# Reading an interface: minibinder variants against a NIPSNAP protein

The target is a NIPSNAP domain-containing protein from Micrococcales: MIVEMTRFRVRPGAEERAAEWMNFLRSNPEAFRETLEPEQMYVETIFSEVLDSVMYLYWYSVQGEGRRSVLESEHWLDAKHLEFWRECIDPEFPPQELTPQVHMAPERVEAAMRPRG

The starting design is a 66-residue minibinder: MTPEERAEEDIRRAERRLAENKEALRRYEAGEGPRPAKSMKIYTMAAIEEIEDLIARLKAWLRRRQ

Co-folded model of the target and the binder:
């Protein structure tokens, strides 16, 4: 099981579009959930903040160790997600991967986060 | 350096970045090295598309000036 958090900077001027992106994900929960299984994504949470007038988005995830290719996804939501990504995420700001220190869940929750095959 | 020579240098730099990103994506798919977060896979895919668009625009600009 892999726990990660990565920070991305939103392009200056793309803040409203980023809000539309988050609303798009919230408005399509079944489709979003469908994209998680091929990646063994048990949890995906997106956080936002504005710091010194700069918007950032944080991806927190808990994933299994198996690898299914996201490039093999023909899911329409993944295609739309990539489109928003290109519009909103600043390519000149390197992604900042935070180092996990402590991650804990009850045993029954951890048991549910296991590969099914 | 002429504007054309600058554009050619920019293309070479962009092609190097493109190769680096395509190699990273290949490794993600092959399971080589540390497992990337899904967000890093998507970031890499988006970078590839952005760089390909930049190269195409620069090459088109150069063709117009010949």
């Amino acid at each position: 099981m892999i726990v990660e958090m990565t920070r991305f900077r939103v392009r200056p001027g793309a803040e409203e579009r980023a809000a539309e992106w988050m609303n798009f994900l919230r408005s399509n929960p079944e489709a979003f959930r469908e994209t998680l299984e091929p990646e063994q994504m048990y949890v995906e949470t997106i956080f936002s903040e504005v710091l010194d007038s700069v918007m950032y988005l944080y991806w927190y995830s808990v994933q299994g160790e198996g690898r299914r290719s996201v490039l093999e996804s023909e899911h329409w939501l993944d295609a739309k997600h990539l489109e928003f990504w290109r519009e909103c995420i600043d390519p000149e700001f390197p992604p900042q991967e935070l180092t996990p220190q402590v991650h804990m869940a009850p045993e029954r929750v951890e048991a549910a986060m296991r590969p099914r095959g | 350096m002429t504007p054309e020579e600058r554009a050619e240098e920019d293309i070479r730099r962009a092609e190097r970045r493109l190769a680096e990103n395509k190699e990273a994506l290949r490794r993600y798919e092959a399971g080589e090295g540390p497992r990337p977060a899904k967000s890093m896979k998507i970031y890499t895919m988006a970078a590839i598309e952005e760089i390909e668009d930049l190269i195409a625009r620069l090459k088109a600009w150069l063709r117009r000036r010949q």

The target site combines strand residues such as F8 and W59, helical residues such as V70, L71, L82 and W85, and a loop carrying P91 and P95. Charged side chains, including E39, D78 and R86, accompany this nonpolar surface. The binder meets it mainly through helix 2 and the preceding loop.

All structures and outcomes here are computed predictions, and none has been checked by experiment. Each trial edits the best design so far, called the reference, and is compared with it. Edits always name binder residues.

## 1. How does K38L + A46Y fare?

The pair ranks worse and is dropped. In helix 2, binder K38 hydrogen-bonds to target T35, lies against E39 and M41, and forms a salt bridge with D78, while binder A46 touches target W85. Leucine removes a charge and tyrosine needs much more room, so either could be costly. The variant cannot be placed reliably on the target, leaving its contacts unknown.

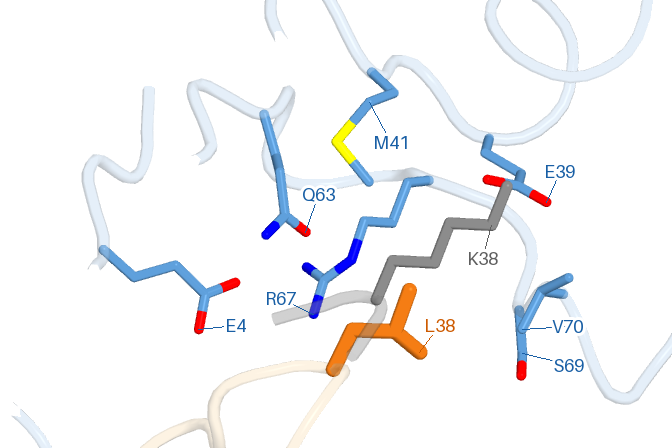
K38L is shown with the old side chain gray, the new one orange and target residues, including E39, M41 and V70, blue. These views use one predicted model apiece and draw its polar contacts as dashes; the text counts only contacts that most of the models share.

## 2. What does K41V do?

It ranks far better and becomes the reference. The helix 2 lysine forms a salt bridge with target E39 and touches V70. Valine gives up the bridge but rests against both V70 and L71, suggesting that a compact hydrophobic group suits this patch better than a long, charged one. Elsewhere, binder R13 pairs with target E92, and binder R35 and S39 gain hydrogen bonds to the target's R68 backbone and E4, respectively.

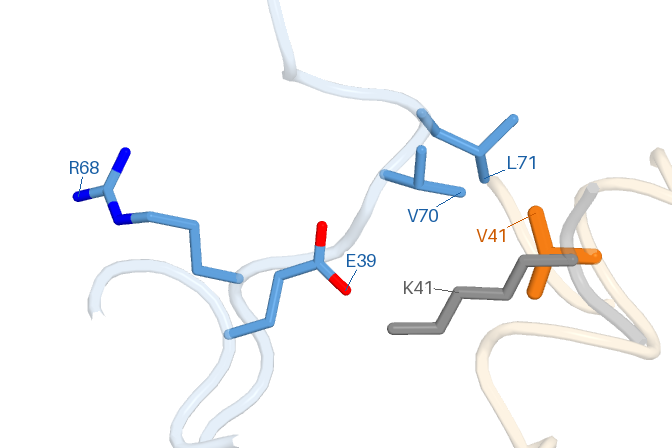
K41V is shown beside target E39, V70 and L71.

## 3. What follows from L25A + A37L?

This variant ranks far worse, and neither edit is kept. Shortening L25 in helix 1 removes a faint contact with target L71, while loop position 37 touches target E4 before and after. Farther away, binder M45 loses target L82 and binder D53 loses its salt bridge to target R86. The edits may disturb the binder's fold or seating, but their effects cannot be separated.

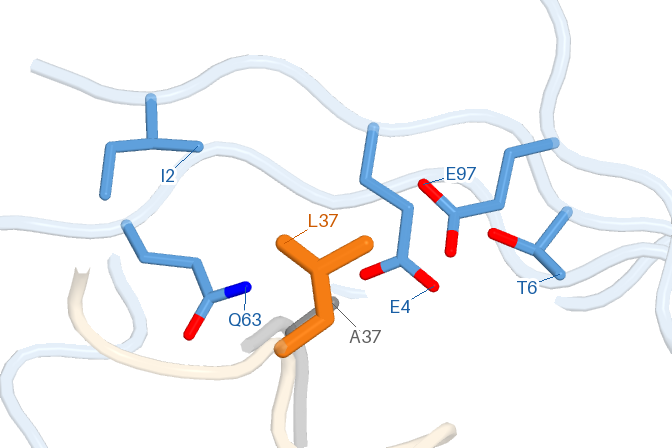
A37L is shown near target I2, E4 and T6.

## 4. How does L54I compare?

Isoleucine ranks worse, so leucine stays. L54 in helix 2 only grazes target E92, and its replacement has no stable target contact. Binder A47 and I51 also lose target P91, and binder E50 no longer lies against target R86. Isoleucine branches nearer the backbone and is less favorable in helices, which may shift this stretch.

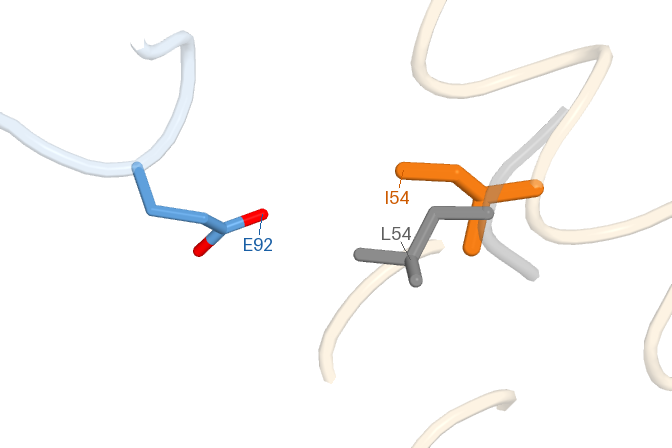
L54I is shown with target E92.

## 5. What happens with E49W?

The design ranks about the same, and the reference stands. The helix 2 glutamate lies against target R86 and forms a salt bridge with it. Tryptophan keeps the packing without the charge. An aromatic face can sit favorably against arginine, which may offset the lost bridge.

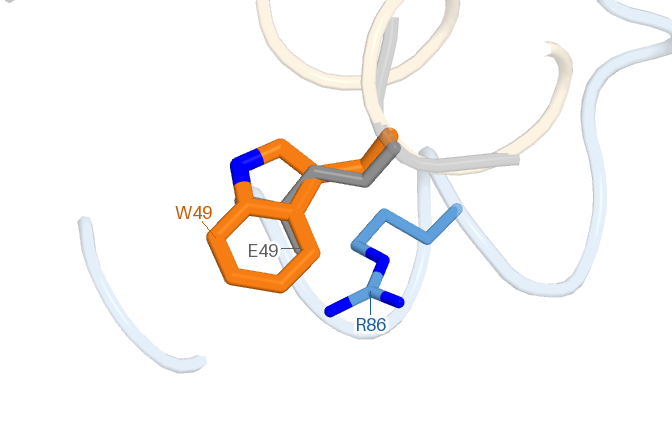
E49W is shown with target R86.

## 6. Where does I42M + M45W rank?

It ranks worse and is set aside. Both positions are in helix 2. Methionine at 42 keeps isoleucine's contacts with target V70, L82 and W85 and adds H81. Tryptophan at 45 meets target L71 and L82, as the original methionine does. Its rigid bulk may fit there less comfortably, although this trial isolates neither edit.

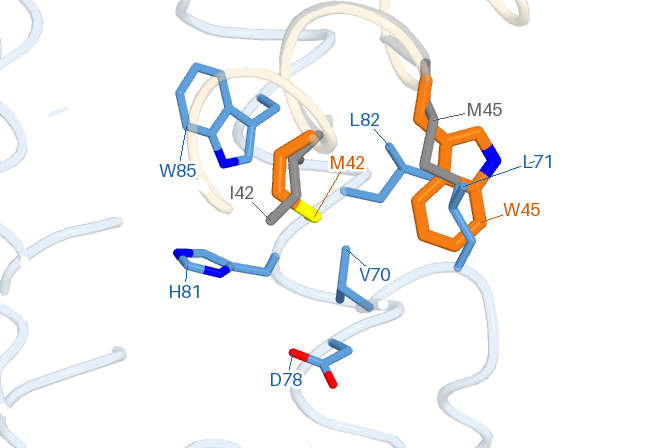
I42M + M45W is shown among target V70, L71, H81, L82 and W85.

## 7. What comes of I42F + E50G?

Together they rank better, and both enter the reference. Phenylalanine retains target V70, L82 and W85 and extends to D78 and H81. Further along helix 2, glycine gives up glutamate's salt bridges to target R11 and R86, only brushing R11 and P91. Binder K38 also trades target D78 for E44. Fuller packing at 42 is a plausible explanation, but the gain belongs to the pair.

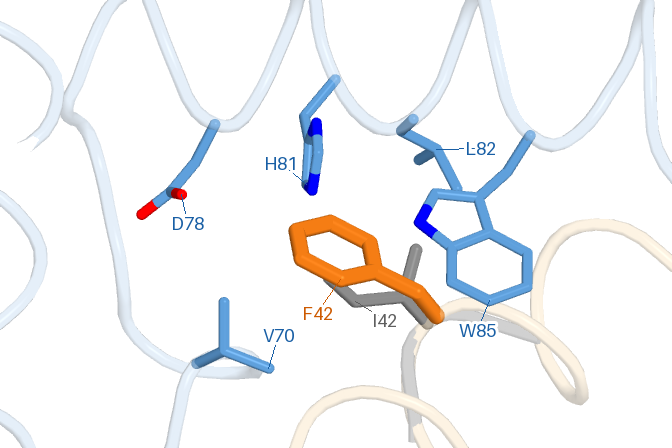
I42F is shown among target V70, D78, H81, L82 and W85.

## 8. How does R13H + F42M turn out?

The ranking hardly moves, so the reference is retained. In helix 1, histidine loses arginine's marginal contact with target E92. Methionine at 42 keeps all of phenylalanine's target neighbors except D78, suggesting that a ring is not essential here. That also makes M45W the likelier liability in trial 6.

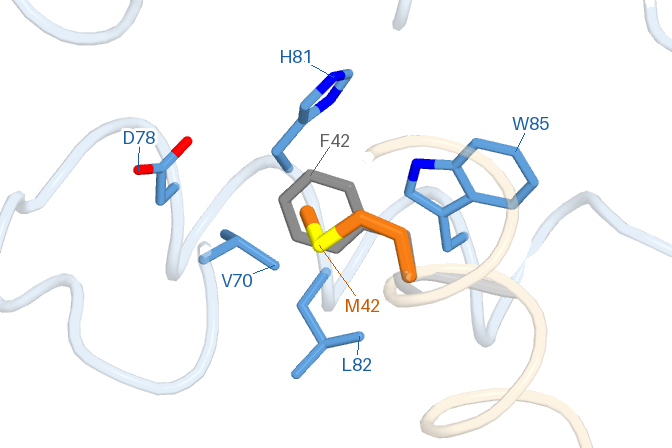
F42M is shown among target V70, D78, H81, L82 and W85.

## 9. What is the effect of R57E?

It ranks level with the reference and is not adopted. Neither arginine nor glutamate holds a lasting target contact from this part of helix 2, which probably explains why reversing the charge is tolerated. Binder R13 regains its salt bridge to target E92 without evident benefit.

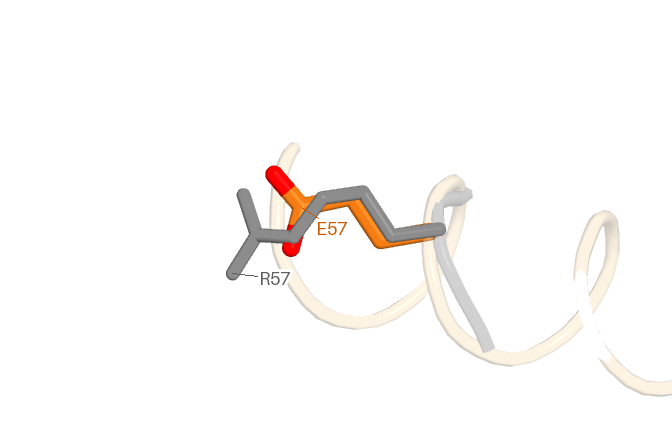
R57E is shown with no target residue close enough to draw.

## 10. How does R35T fare?

Threonine ranks about the same, and arginine stays. From the binder's loop, R35 touches target I2 and hydrogen-bonds to the backbone of G64 and R68. Threonine loses those bonds but lies against I2 and R67, while the backbone of binder P36 bonds to target R67. The loop seems able to exchange one set of contacts for another.

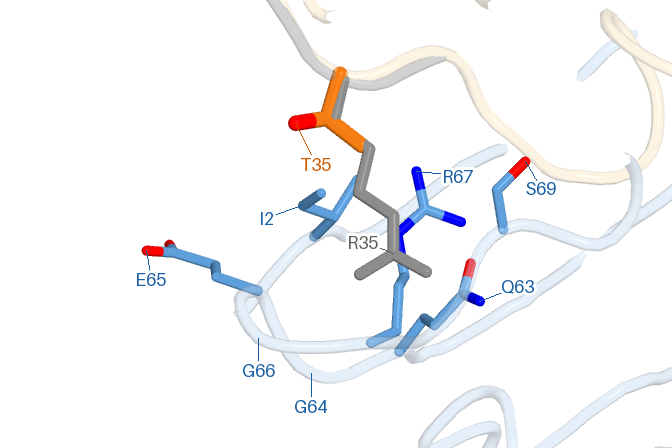
R35T is shown near target I2, G64 and R67.

## 11. What does F42Y + Y43F do?

The combination ranks worse and is discarded. These helix 2 edits add a hydroxyl to one ring and remove it from the next. Binder Y42 gains a hydrogen bond to target D78, while binder F43 keeps its packing but loses the bond to the target's P91 backbone. Either burying a polar group at 42 or losing the bond at 43 could account for the result.

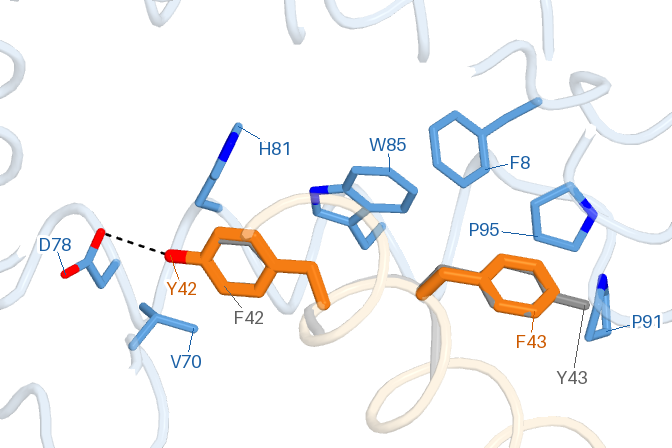
F42Y + Y43F is shown with target F8, D78, H81, W85 and P91.

## 12. Where does R35W rank?

It comes out about even, leaving the reference in place. Tryptophan replaces arginine's bonds to the target backbone with packing against G66 and R67, and still touches I2. Since both threonine and tryptophan are accepted, size appears to matter little at this loop position.

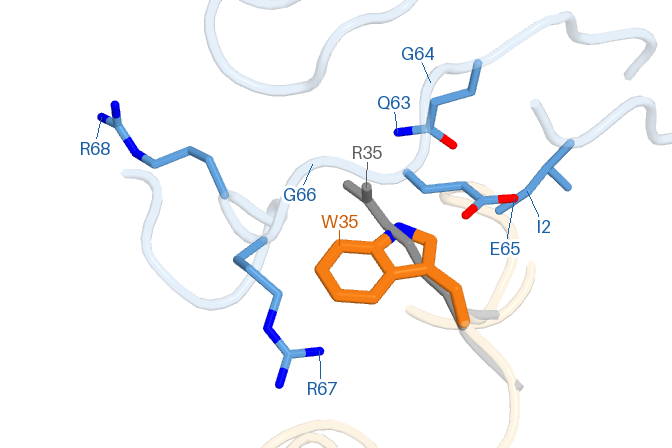
R35W is shown near target I2, G66 and R67.

## 13. What happens with I51L?

Leucine ranks better and is carried into the reference. Both isomers rest against target P91 from helix 2, and binder Y43 actually loses its packing on that proline, so the contacts do not explain the gain. Leucine's greater preference for helices may contribute, as it may at position 54.

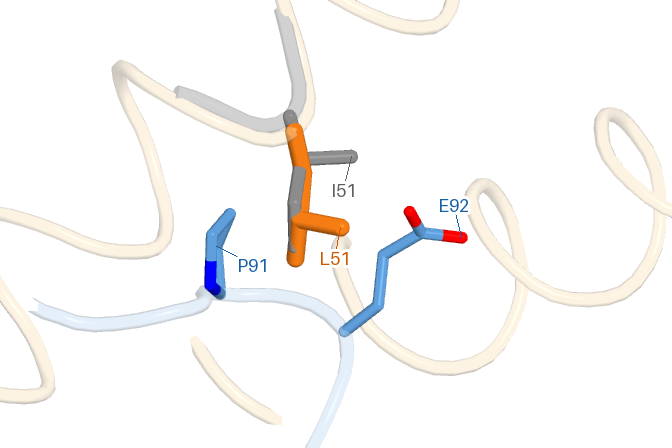
I51L is shown beside target P91 and E92.

## 14. How does A46L compare?

The edit ranks worse, so alanine remains. A46 in helix 2 touches target W85 and R86, and leucine additionally reaches I89 and P91. However, binder K38 loses its salt bridge to target E44, binder S39 its hydrogen bond to target E4, and binder M40 its contact with target E97. Extra bulk may push the helix out of position, a reading that also fits A46Y in trial 1.

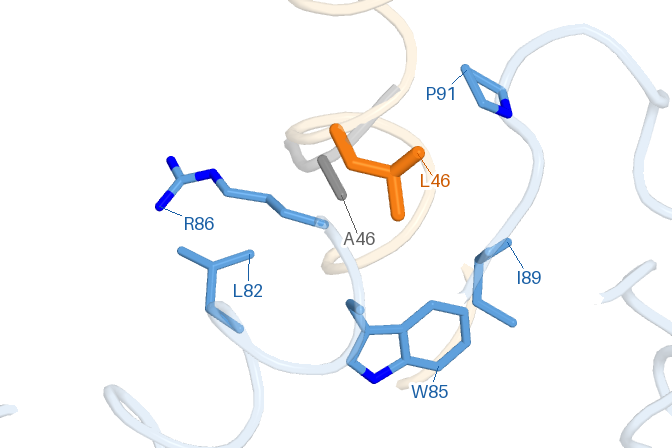
A46L is shown among target W85, R86, I89 and P91.

## 15. What comes of K38R?

The rank is essentially unchanged, and lysine is kept. At the start of helix 2, either residue forms salt bridges with target E39, E44 and D78. Arginine adds hydrogen bonds to target T35, while binder S39 loses its bond to target E4 and binder M40 leaves target E97. The shared positive charge is probably what suits this acidic cluster.

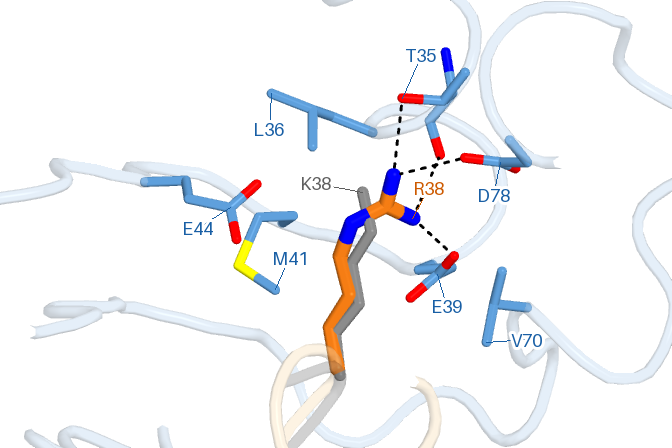
K38R is shown with target T35, E39, E44 and D78.

## 16. How does R35L + Y43F turn out?

This pair ranks about the same and is not taken forward. In the loop, leucine lets go of target I2 and R68 but stays against R67, removing a close approach of like charges. In helix 2, phenylalanine loses the hydrogen bond to target P91 yet packs against F8, W85, I89, P91 and P95. The hydroxyl therefore looks dispensable here, pointing to F42Y as the likelier cost in trial 11, unless R35L masks a loss.

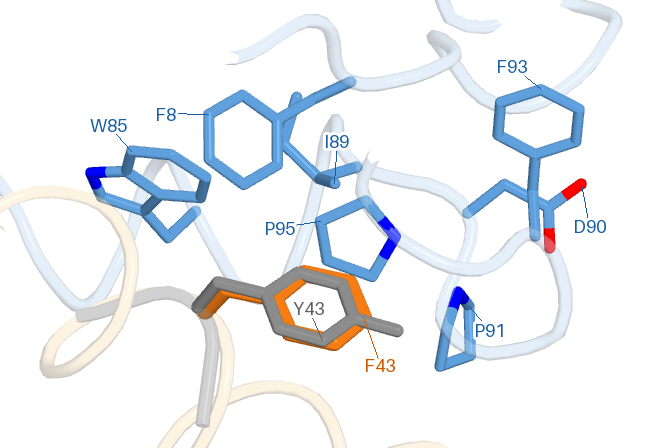
Y43F is shown among target F8, W85, I89, P91 and P95.

## 17. What follows from R35D + Y43V?

The variant ranks worse, and the reference holds. Aspartate in the loop turns a like-charge encounter with target R67 into a salt bridge. Valine in helix 2 keeps target F8, W85 and P95 but loses I89 and the bond to P91, and binder M40 loses target F8. Given the tolerance seen at 35, the missing ring at 43 is the likelier cause, though neither edit is tried alone.

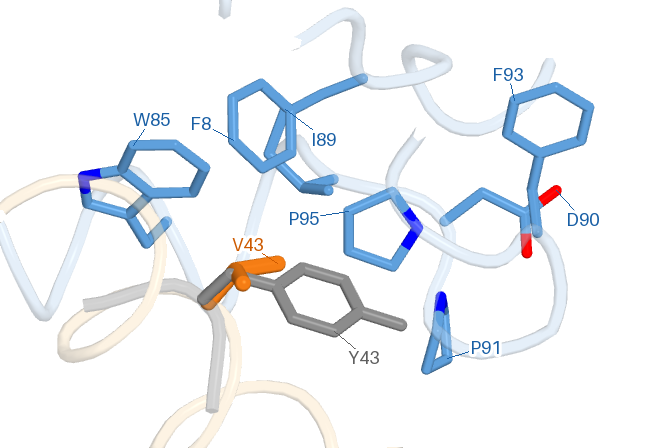
Y43V is shown among target F8, W85, I89, P91 and P95.

## The best design and what the target favors

The best design overall carries K41V + I42F + E50G + I51L. It ranks far better than the start, and its interface is predicted with confidence.

Its sequence is: MTPEERAEEDIRRAERRLAENKEALRRYEAGEGPRPAKSMVFYTMAAIEGLEDLIARLKAWLRRRQ

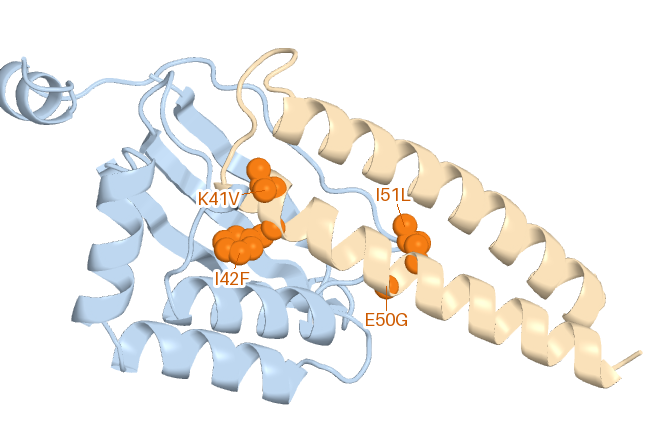
The final complex is shown with the target pale blue, the binder pale orange and the side chains that differ from the start as orange spheres.

The predictions favor an interface carried by binder helix 2. The clearest preference is for compact, hydrophobic valine over lysine at 41, against target V70 and L71. Binder position 42 suits phenylalanine or, apparently, methionine beside target H81, L82 and W85, with the gain seen only alongside glycine at 50. Binder position 43 appears to want an aromatic ring against target F8 and W85.

Around this core, the predictions favor a positive charge at binder position 38 for the target's acidic cluster, small alanine at 46, and leucine over isoleucine at 51 and 54. Flexible methionine remains the supported choice at 45. Binder positions 35, 49 and 57 leave room for quite different side chains.

They argue against added bulk at binder position 46 and strongly against L25A + A37L. On the weaker evidence of paired edits, they also discourage removing the charge at 38, adding a hydroxyl at 42, removing the ring at 43 or placing tryptophan at 45.